Researcher: A cysteine stands out at this site on the target, a peptidase C39 family protein from Chloroflexota.

The target sequence is: MPTWLPVPHLKQLADGYCLPACVQMVLAFWGIKQGQTEIARQLQTIPGAGTPGSRLRLLASSTLNVTYQEAELVDLQAALAAGVPPIVLVHTAELPYWQMSFAHAVVLVGLDAETAVLHDPAWDTAAVRVPLSDFLLAWDEMVNLCALIQKK

The starting minibinder, 73 residues long, is: QEEKYKEKYEEAKKQYEILKKQLSDDELADLLLELLKEYNARTGIKVEEPSKEELKKHFDFIIFIIFKKLMIR

The two are predicted to dock like this:
Amino acid sequence: MPTWLPVPHLKQLADGYCLPACVQMVLAFWGIKQGQTEIARQLQTIPGAGTPGSRLRLLASSTLNVTYQEAELVDLQAALAAGVPPIVLVHTAELPYWQMSFAHAVVLVGLDAETAVLHDPAWDTAAVRVPLSDFLLAWDEMVNLCALIQKK
Amino acid sequence: QEEKYKEKYEEAKKQYEILKKQLSDDELADLLLELLKEYNARTGIKVEEPSKEELKKHFDFIIFIIFKKLMIR
Repeated sequence: MPTWLPVPHLKQLADGYCLPACVQMVLAFWGIKQGQTEIARQLQTIPGAGTPGSRLRLLASSTLNVTYQEAELVDLQAALAAGVPPIVLVHTAELPYWQMSFAHAVVLVGLDAETAVLHDPAWDTAAVRVPLSDFLLAWDEMVNLCALIQKK
Repeated sequence: QEEKYKEKYEEAKKQYEILKKQLSDDELADLLLELLKEYNARTGIKVEEPSKEELKKHFDFIIFIIFKKLMIR
């Protein structure tokens, strides 16, 4: 039985915008409307090339708590159970619906013993289901890095 | 095998050209230093970080190694 959070799916505006799009989805989940272009400016996203993941910390403010760190599966389970959708870094080579190989970001919206449910900002389709084993390999290639963004 | 490595090299080169069109040499060196610091932190490697002038001499090689894992796109 997956814990499924009702995160709105939002598509990245252009190549290299996966992190701004993931942030936009999570902010929208918290009821914060912010344009993806403004989020990209805050993250200093380089169009076509992307964003260093550690720049997610630039979003921390008097109203937002941001963590960006290595985690374990139990931490993702705990975040979802607490109603906090993680932004996770994945290497697309390990995901069955990708044909390209690069460092990417998705929002984890659901997780159970066999399945991870992802909002991938590169795709129009929300709630992509992948085997948990594939997700864990993809995440491990990115050193199990994830970000949690919460209202203070 | 060789074709697979050639494809990865060509992709890294394309991404380097995208960066080069948008960043000055100094800005690109700053970005690469930022990424090297993250790489060292994640791997536990304790190597002396290069100066920006040293990075500028090796942009193509450093871009290929670092960019694949550290620029999230």

How does it sit against the site?

Modeller: All structures and outcomes here are computed, not measured, so real binding may differ. The binder's tail, Met71 to Arg73, lies near the target's Cys18, between the loop around Thr51 and the strand carrying Ala103. Its first helix rests against the target's Ile46 to Ala49, and its second reaches Pro52, Arg55 and Glu70.

Researcher: Suppose someone swaps in K6R. Is that an upgrade?

Modeller: No, it is predicted to be a wash. Neither lysine nor arginine at this spot in the binder's first helix keeps a steady contact with the target. The parent sequence, our best so far, stays.

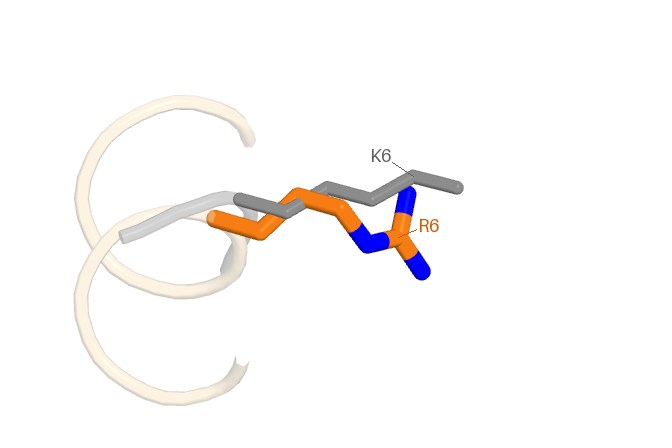
K6R, with no target residue near enough to draw; close-ups show the old side chain in gray, the new in orange and target residues in blue. Each close-up shows one of several predicted models, with close polar atoms joined by dashes; only those that persist from model to model count as bonds in the text.

Researcher: What is the expected outcome of K69Y+L70I?

Modeller: Likely comparable to the parent sequence, which we keep. In the binder's third helix, Lys69 gives up a salt bridge and hydrogen bond to the target's Glu141, while Leu70 only grazed the target. Neither new residue finds a steady partner. Gains elsewhere, including a salt bridge from binder Lys4 to target Glu94, may compensate.

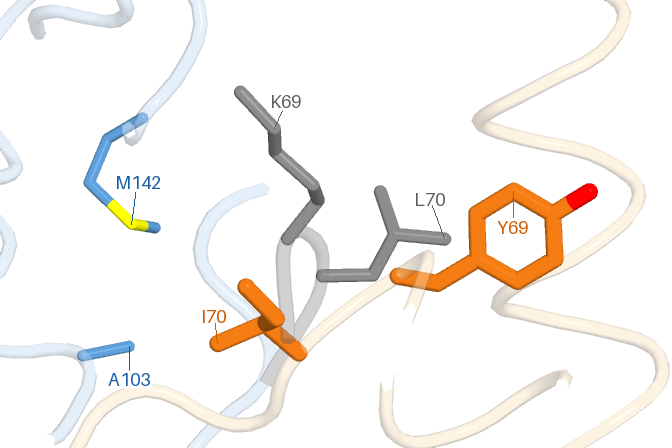
K69Y+L70I beside the target's Ala103 and Met142.

Researcher: What happens to affinity with I72H?

Modeller: Predicted affinity falls, so we keep Ile72. It nestles among the target's Leu19, Leu89, Ala103, His104 and Ala105, with a backbone hydrogen bond to Thr51. Histidine retains most of this, trades Ala105 for Met142 and bonds to the backbone of His104. A polar ring probably suits this largely greasy pocket less well, despite the added bond.

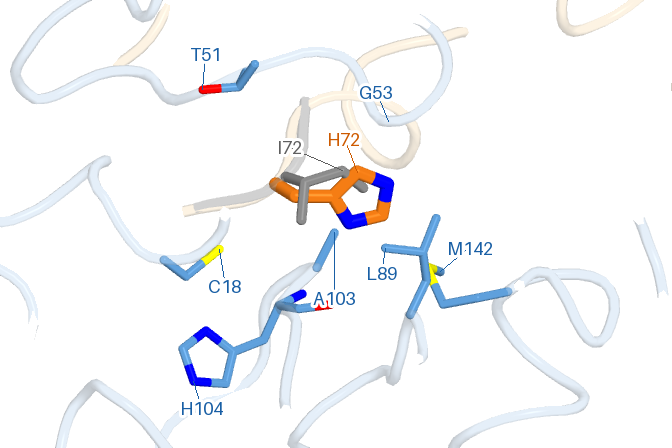
I72H among the target's Thr51, Leu89, Ala103, His104 and Met142.

Researcher: Does E38S cost us anything?

Modeller: No, modelled binding holds, and the parent sequence stays. Glu38, in the binder's second helix, only brushes the target's Ser54, Tyr68 and Leu145. The shorter serine still brushes Ser54, so there seems little to lose.

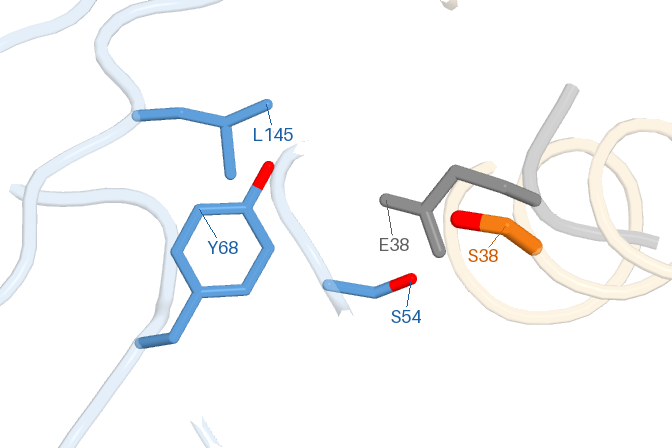
E38S near the target's Ser54, Tyr68 and Leu145.

Researcher: What's the verdict on R73D?

Modeller: Unfavourable, with weaker predicted binding, so it is dropped. Like arginine, aspartate at the binder's tip lies against the target's Phe102 and pairs with the backbone of Ala103. It even adds hydrogen bonds to Gly16. However, it brings negative charge near the target's Asp15, and binder Met71 loses its contact with Ala49. Either could outweigh the new bonds.

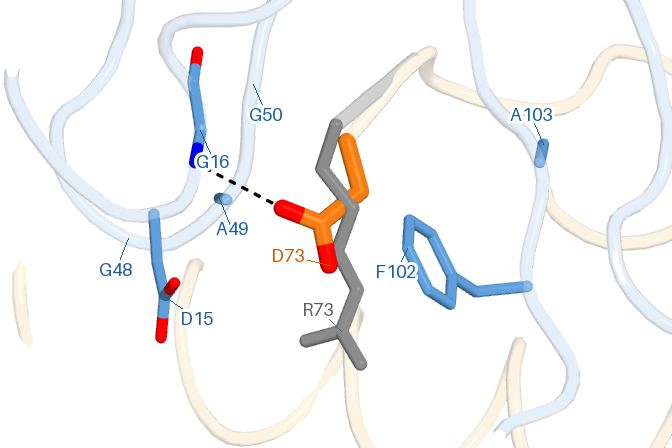
R73D with the target's Asp15, Gly16, Phe102 and Ala103.

Researcher: Would L23Y+I72Q be an upgrade?

Modeller: No, a large predicted downgrade, and we discard it. The mutant cannot be placed reliably on the target. The binder's loop residue Leu23 only skimmed the target's Ile46, whereas Ile72 filled the pocket. Burying a polar glutamine there is a plausible cause, but the tyrosine could also contribute.

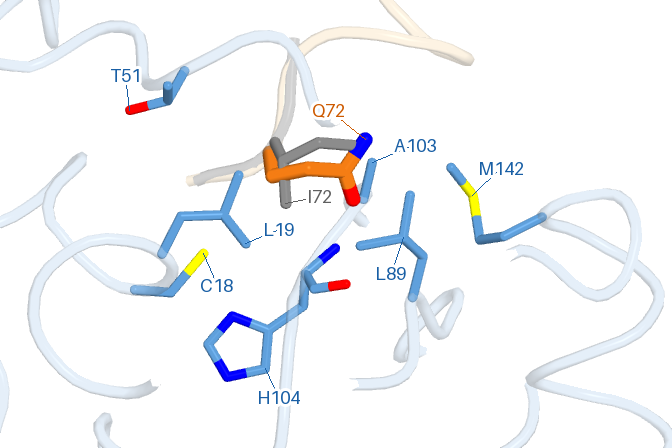
I72Q among the target's Leu19, Thr51, Leu89 and His104.

Researcher: How should I72T compare with the parent sequence?

Modeller: Likely severely impaired, so isoleucine stays. Threonine keeps the backbone bond to the target's Thr51 and adds another hydrogen bond to it, but no longer reaches Leu19 or Ala105. It is branched like isoleucine, yet smaller and more polar. As with histidine, extra hydrogen bonding apparently cannot replace a snug hydrophobic fit.

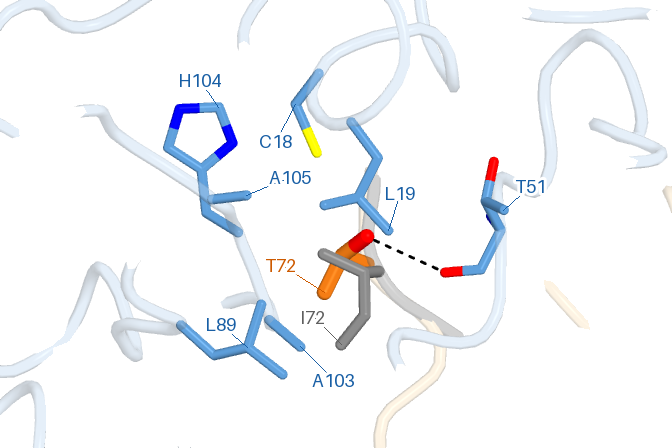
I72T with the target's Leu19, Thr51, Leu89 and Ala105.

Researcher: What does K69L+R73Y do to affinity?

Modeller: Computed affinity falls sharply, and the pair is set aside. Leucine cannot form Lys69's salt bridge with the target's Glu141, and tyrosine removes the positive side chain beside Phe102. With no dependable pose for this mutant, the contacts cannot tell us which replacement matters, or whether it takes both.

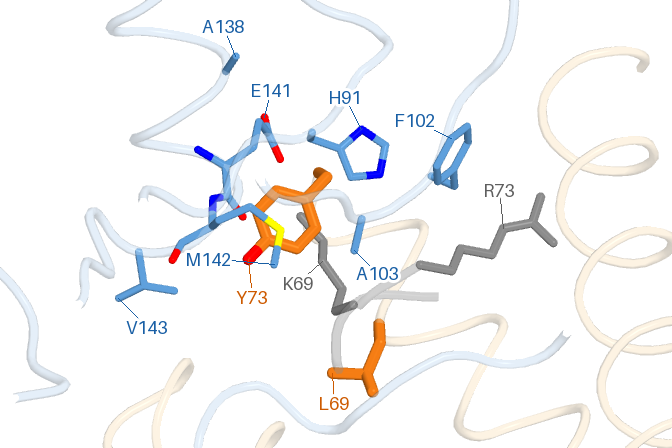
K69L+R73Y laid onto the earlier pose, near the target's Phe102, Ala103, Glu141 and Met142.

Researcher: Do we lose anything with L31Y+R42P?

Modeller: Yes, a great deal of predicted binding, so the parent sequence stands. No convincing bound arrangement emerges. In the binder's second helix, Leu31 lightly touched the target's Ile46, Pro52 and Arg55, while Arg42 formed a salt bridge with Glu70 and leaned on Leu145. Proline removes that bridge and may distort the helix, and tyrosine may crowd its neighbours. We cannot separate their effects.

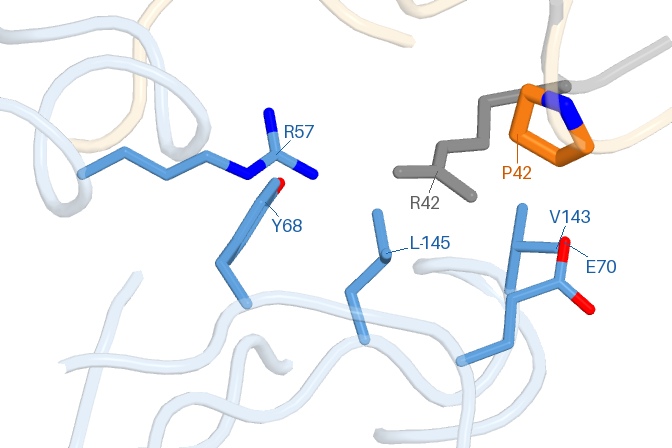
R42P near the target's Arg57, Glu70 and Leu145.

Researcher: And the verdict on L19A+R73K?

Modeller: Favourable: predicted binding improves, and this becomes the parent sequence. The binder's Leu19, in its first helix, touched the target's Ile46 and Ala49; alanine keeps only Ile46. Lys73 preserves arginine's contacts with Phe102 and Ala103. Meanwhile, binder Gln22 settles against Ile46, and binder Glu38 gains a hydrogen bond to Tyr68. A smaller residue may let the helix seat better, but neither replacement can take the credit alone.

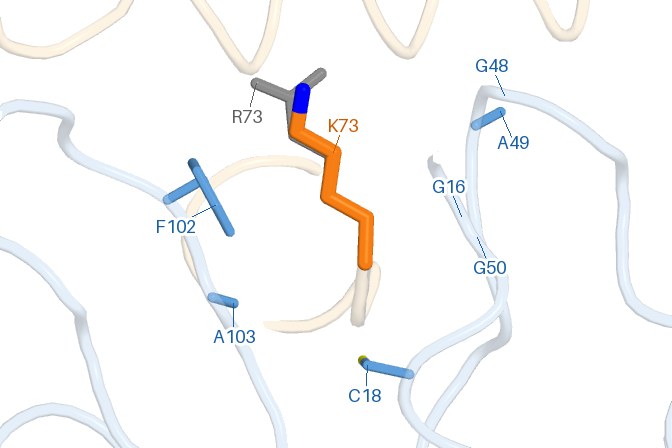
R73K with the target's Gly16, Cys18, Phe102 and Ala103.

Researcher: Suppose we add K8T. Is that an upgrade?

Modeller: No, the prediction is a downgrade, and Lys8 stays. This first-helix lysine has no steady partner, whereas threonine touches the target's His91. Binder Lys4 also gains Ala93 and Glu94, though binder Glu34 loses Pro52. These contacts do not clearly explain the decline. Threonine's weaker preference for helices might play a part.

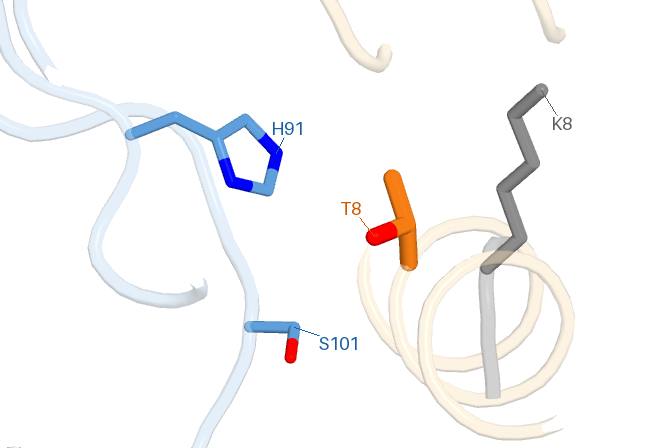
K8T near the target's His91 and Ser101.

Researcher: What should we expect from A19F?

Modeller: Binding is likely far weaker, so we retain alanine. Binder Ala19 sits against the target's Ile46, and with phenylalanine there the complex has no trustworthy pose. Leucine was accommodated earlier, so a broad, rigid ring may be more than the space beside this loop can take.

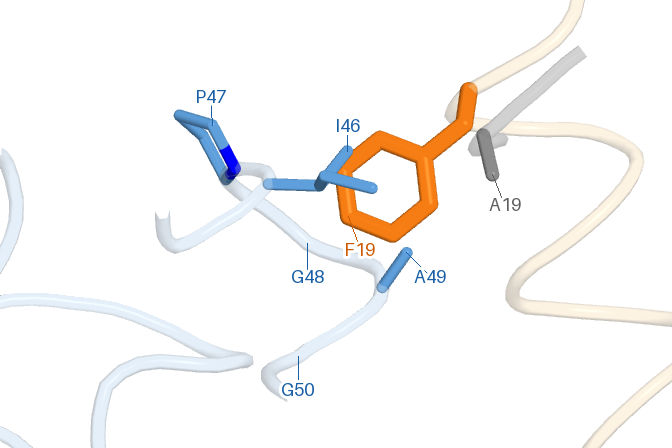
A19F laid onto the earlier pose, beside the target's loop from Ile46 to Gly50.

Researcher: What happens to affinity when R42H is introduced?

Modeller: It holds steady in the prediction, leaving the parent sequence unchanged. The binder's Arg42 bridges to the target's Glu70 but also sits near the like-charged Arg57. Histidine avoids that repulsion, hydrogen bonds to Glu70, keeps Leu145 and adds Val143. The gains may roughly balance the lost salt bridge.

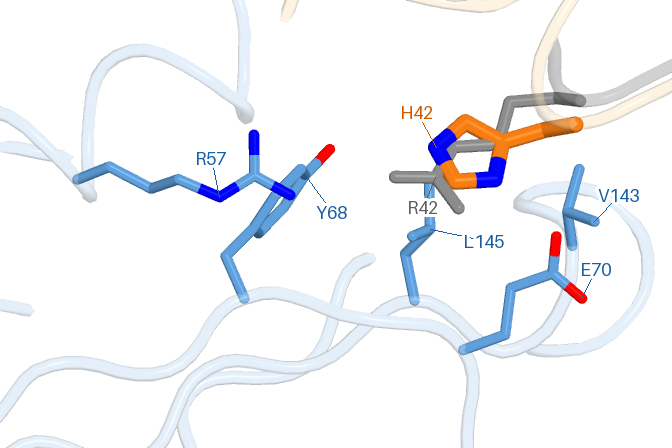
R42H with the target's Arg57, Glu70, Val143 and Leu145.

Researcher: Is there a cost to K73Y?

Modeller: None is predicted, though without a gain we keep lysine. Tyrosine maintains the contacts with the target's Phe102 and Ala103, hydrogen bonds to Asp15 and spreads over Gly16 and Ala49, while binder Gln22 slips off Ile46. Positive charge therefore seems optional here. Tyrosine alone may not explain the K69L+R73Y result either, although the parent sequence has since changed.

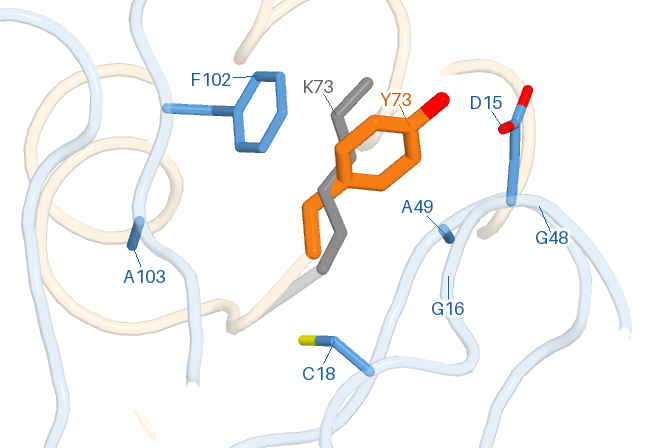
K73Y among the target's Asp15, Gly16, Ala49 and Phe102.

Researcher: What's the verdict on K68P?

Modeller: Favourable, with stronger computed binding, so it joins the parent sequence. Lys68, late in the binder's third helix, hydrogen bonded to the target's Ser101; proline merely grazes Ala103. Binder Leu31 and Glu34 also lose contact with Pro52, and Glu38 loses its bond to Tyr68. The contacts do not account for the gain. Proline might restrict the backbone in a way that positions the tail.

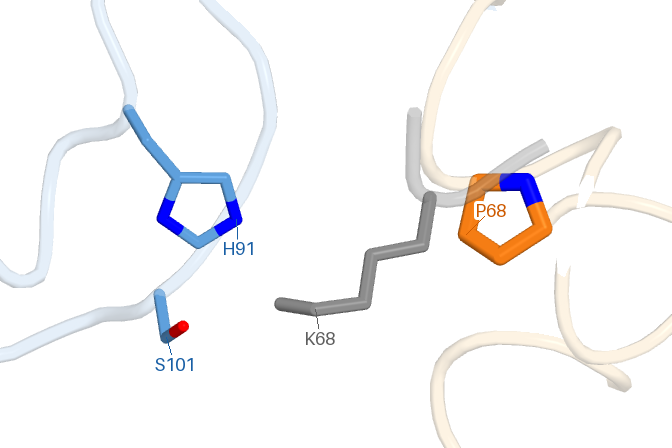
K68P near the target's His91 and Ser101.

Researcher: Would K69L be an upgrade?

Modeller: No, modelled binding is about even, and lysine stays. In this parent sequence, Lys69 only skims the target's Ala103, Glu141 and Met142, so there is no salt bridge to sacrifice. Leucine rests against Met142, a reasonable hydrophobic partner, without evident benefit.

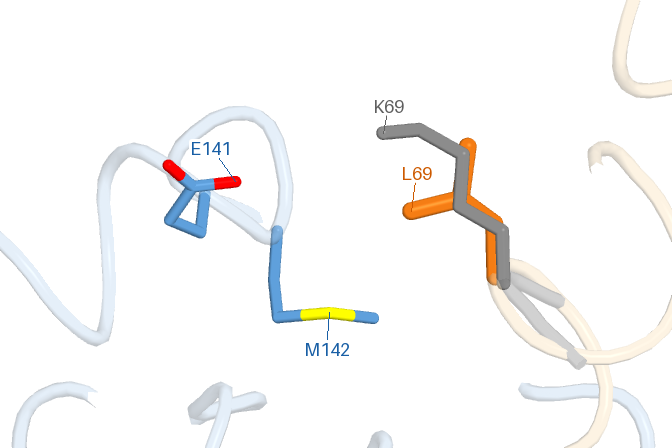
K69L beside the target's Glu141 and Met142.

Researcher: Which design comes out best overall?

Modeller: The one carrying L19A+K68P+R73K. It is predicted to bind far better than the start, with a confidently modelled interface.

Its sequence is: QEEKYKEKYEEAKKQYEIAKKQLSDDELADLLLELLKEYNARTGIKVEEPSKEELKKHFDFIIFIIFPKLMIK

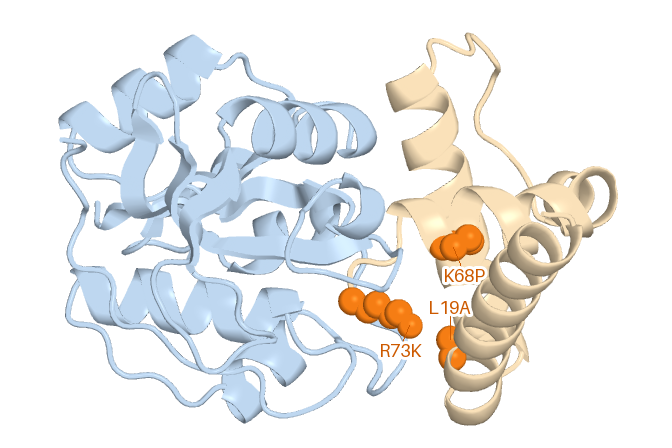
The final complex, with the target in pale blue, the binder in pale orange and side chains that differ from the start as orange spheres.

Researcher: So what does this target want from a binder?

Modeller: The predictions favour a tail anchored by hydrophobic Ile72 in the target's Leu19, Leu89 and Ala105 pocket. Beside it, binder Met71 covers the target's Ala49 to Pro52, and the backbones of positions 72 and 73 bond to Thr51 and Ala103. Lysine, arginine or tyrosine can serve at 73, and proline is favoured at 68.

The binder's first helix meets the target's Ile46 to Ala49 through Gln15, Ile18, a small Ala19 and Gln22, with Leu23 just beyond. Its second supplies hydrophobic Leu35 for Pro52, acidic Glu34 for Arg55, and arginine or histidine at 42 for Glu70. Binder positions 6, 38 and 69 look more forgiving.

The predictions argue against polar replacements at 72, aspartate at 73, a bulky ring at 19 and threonine at 8, and against the pairs L31Y+R42P and K69L+R73Y as tried. They also caution against valuing a new hydrogen bond above a well-filled pocket.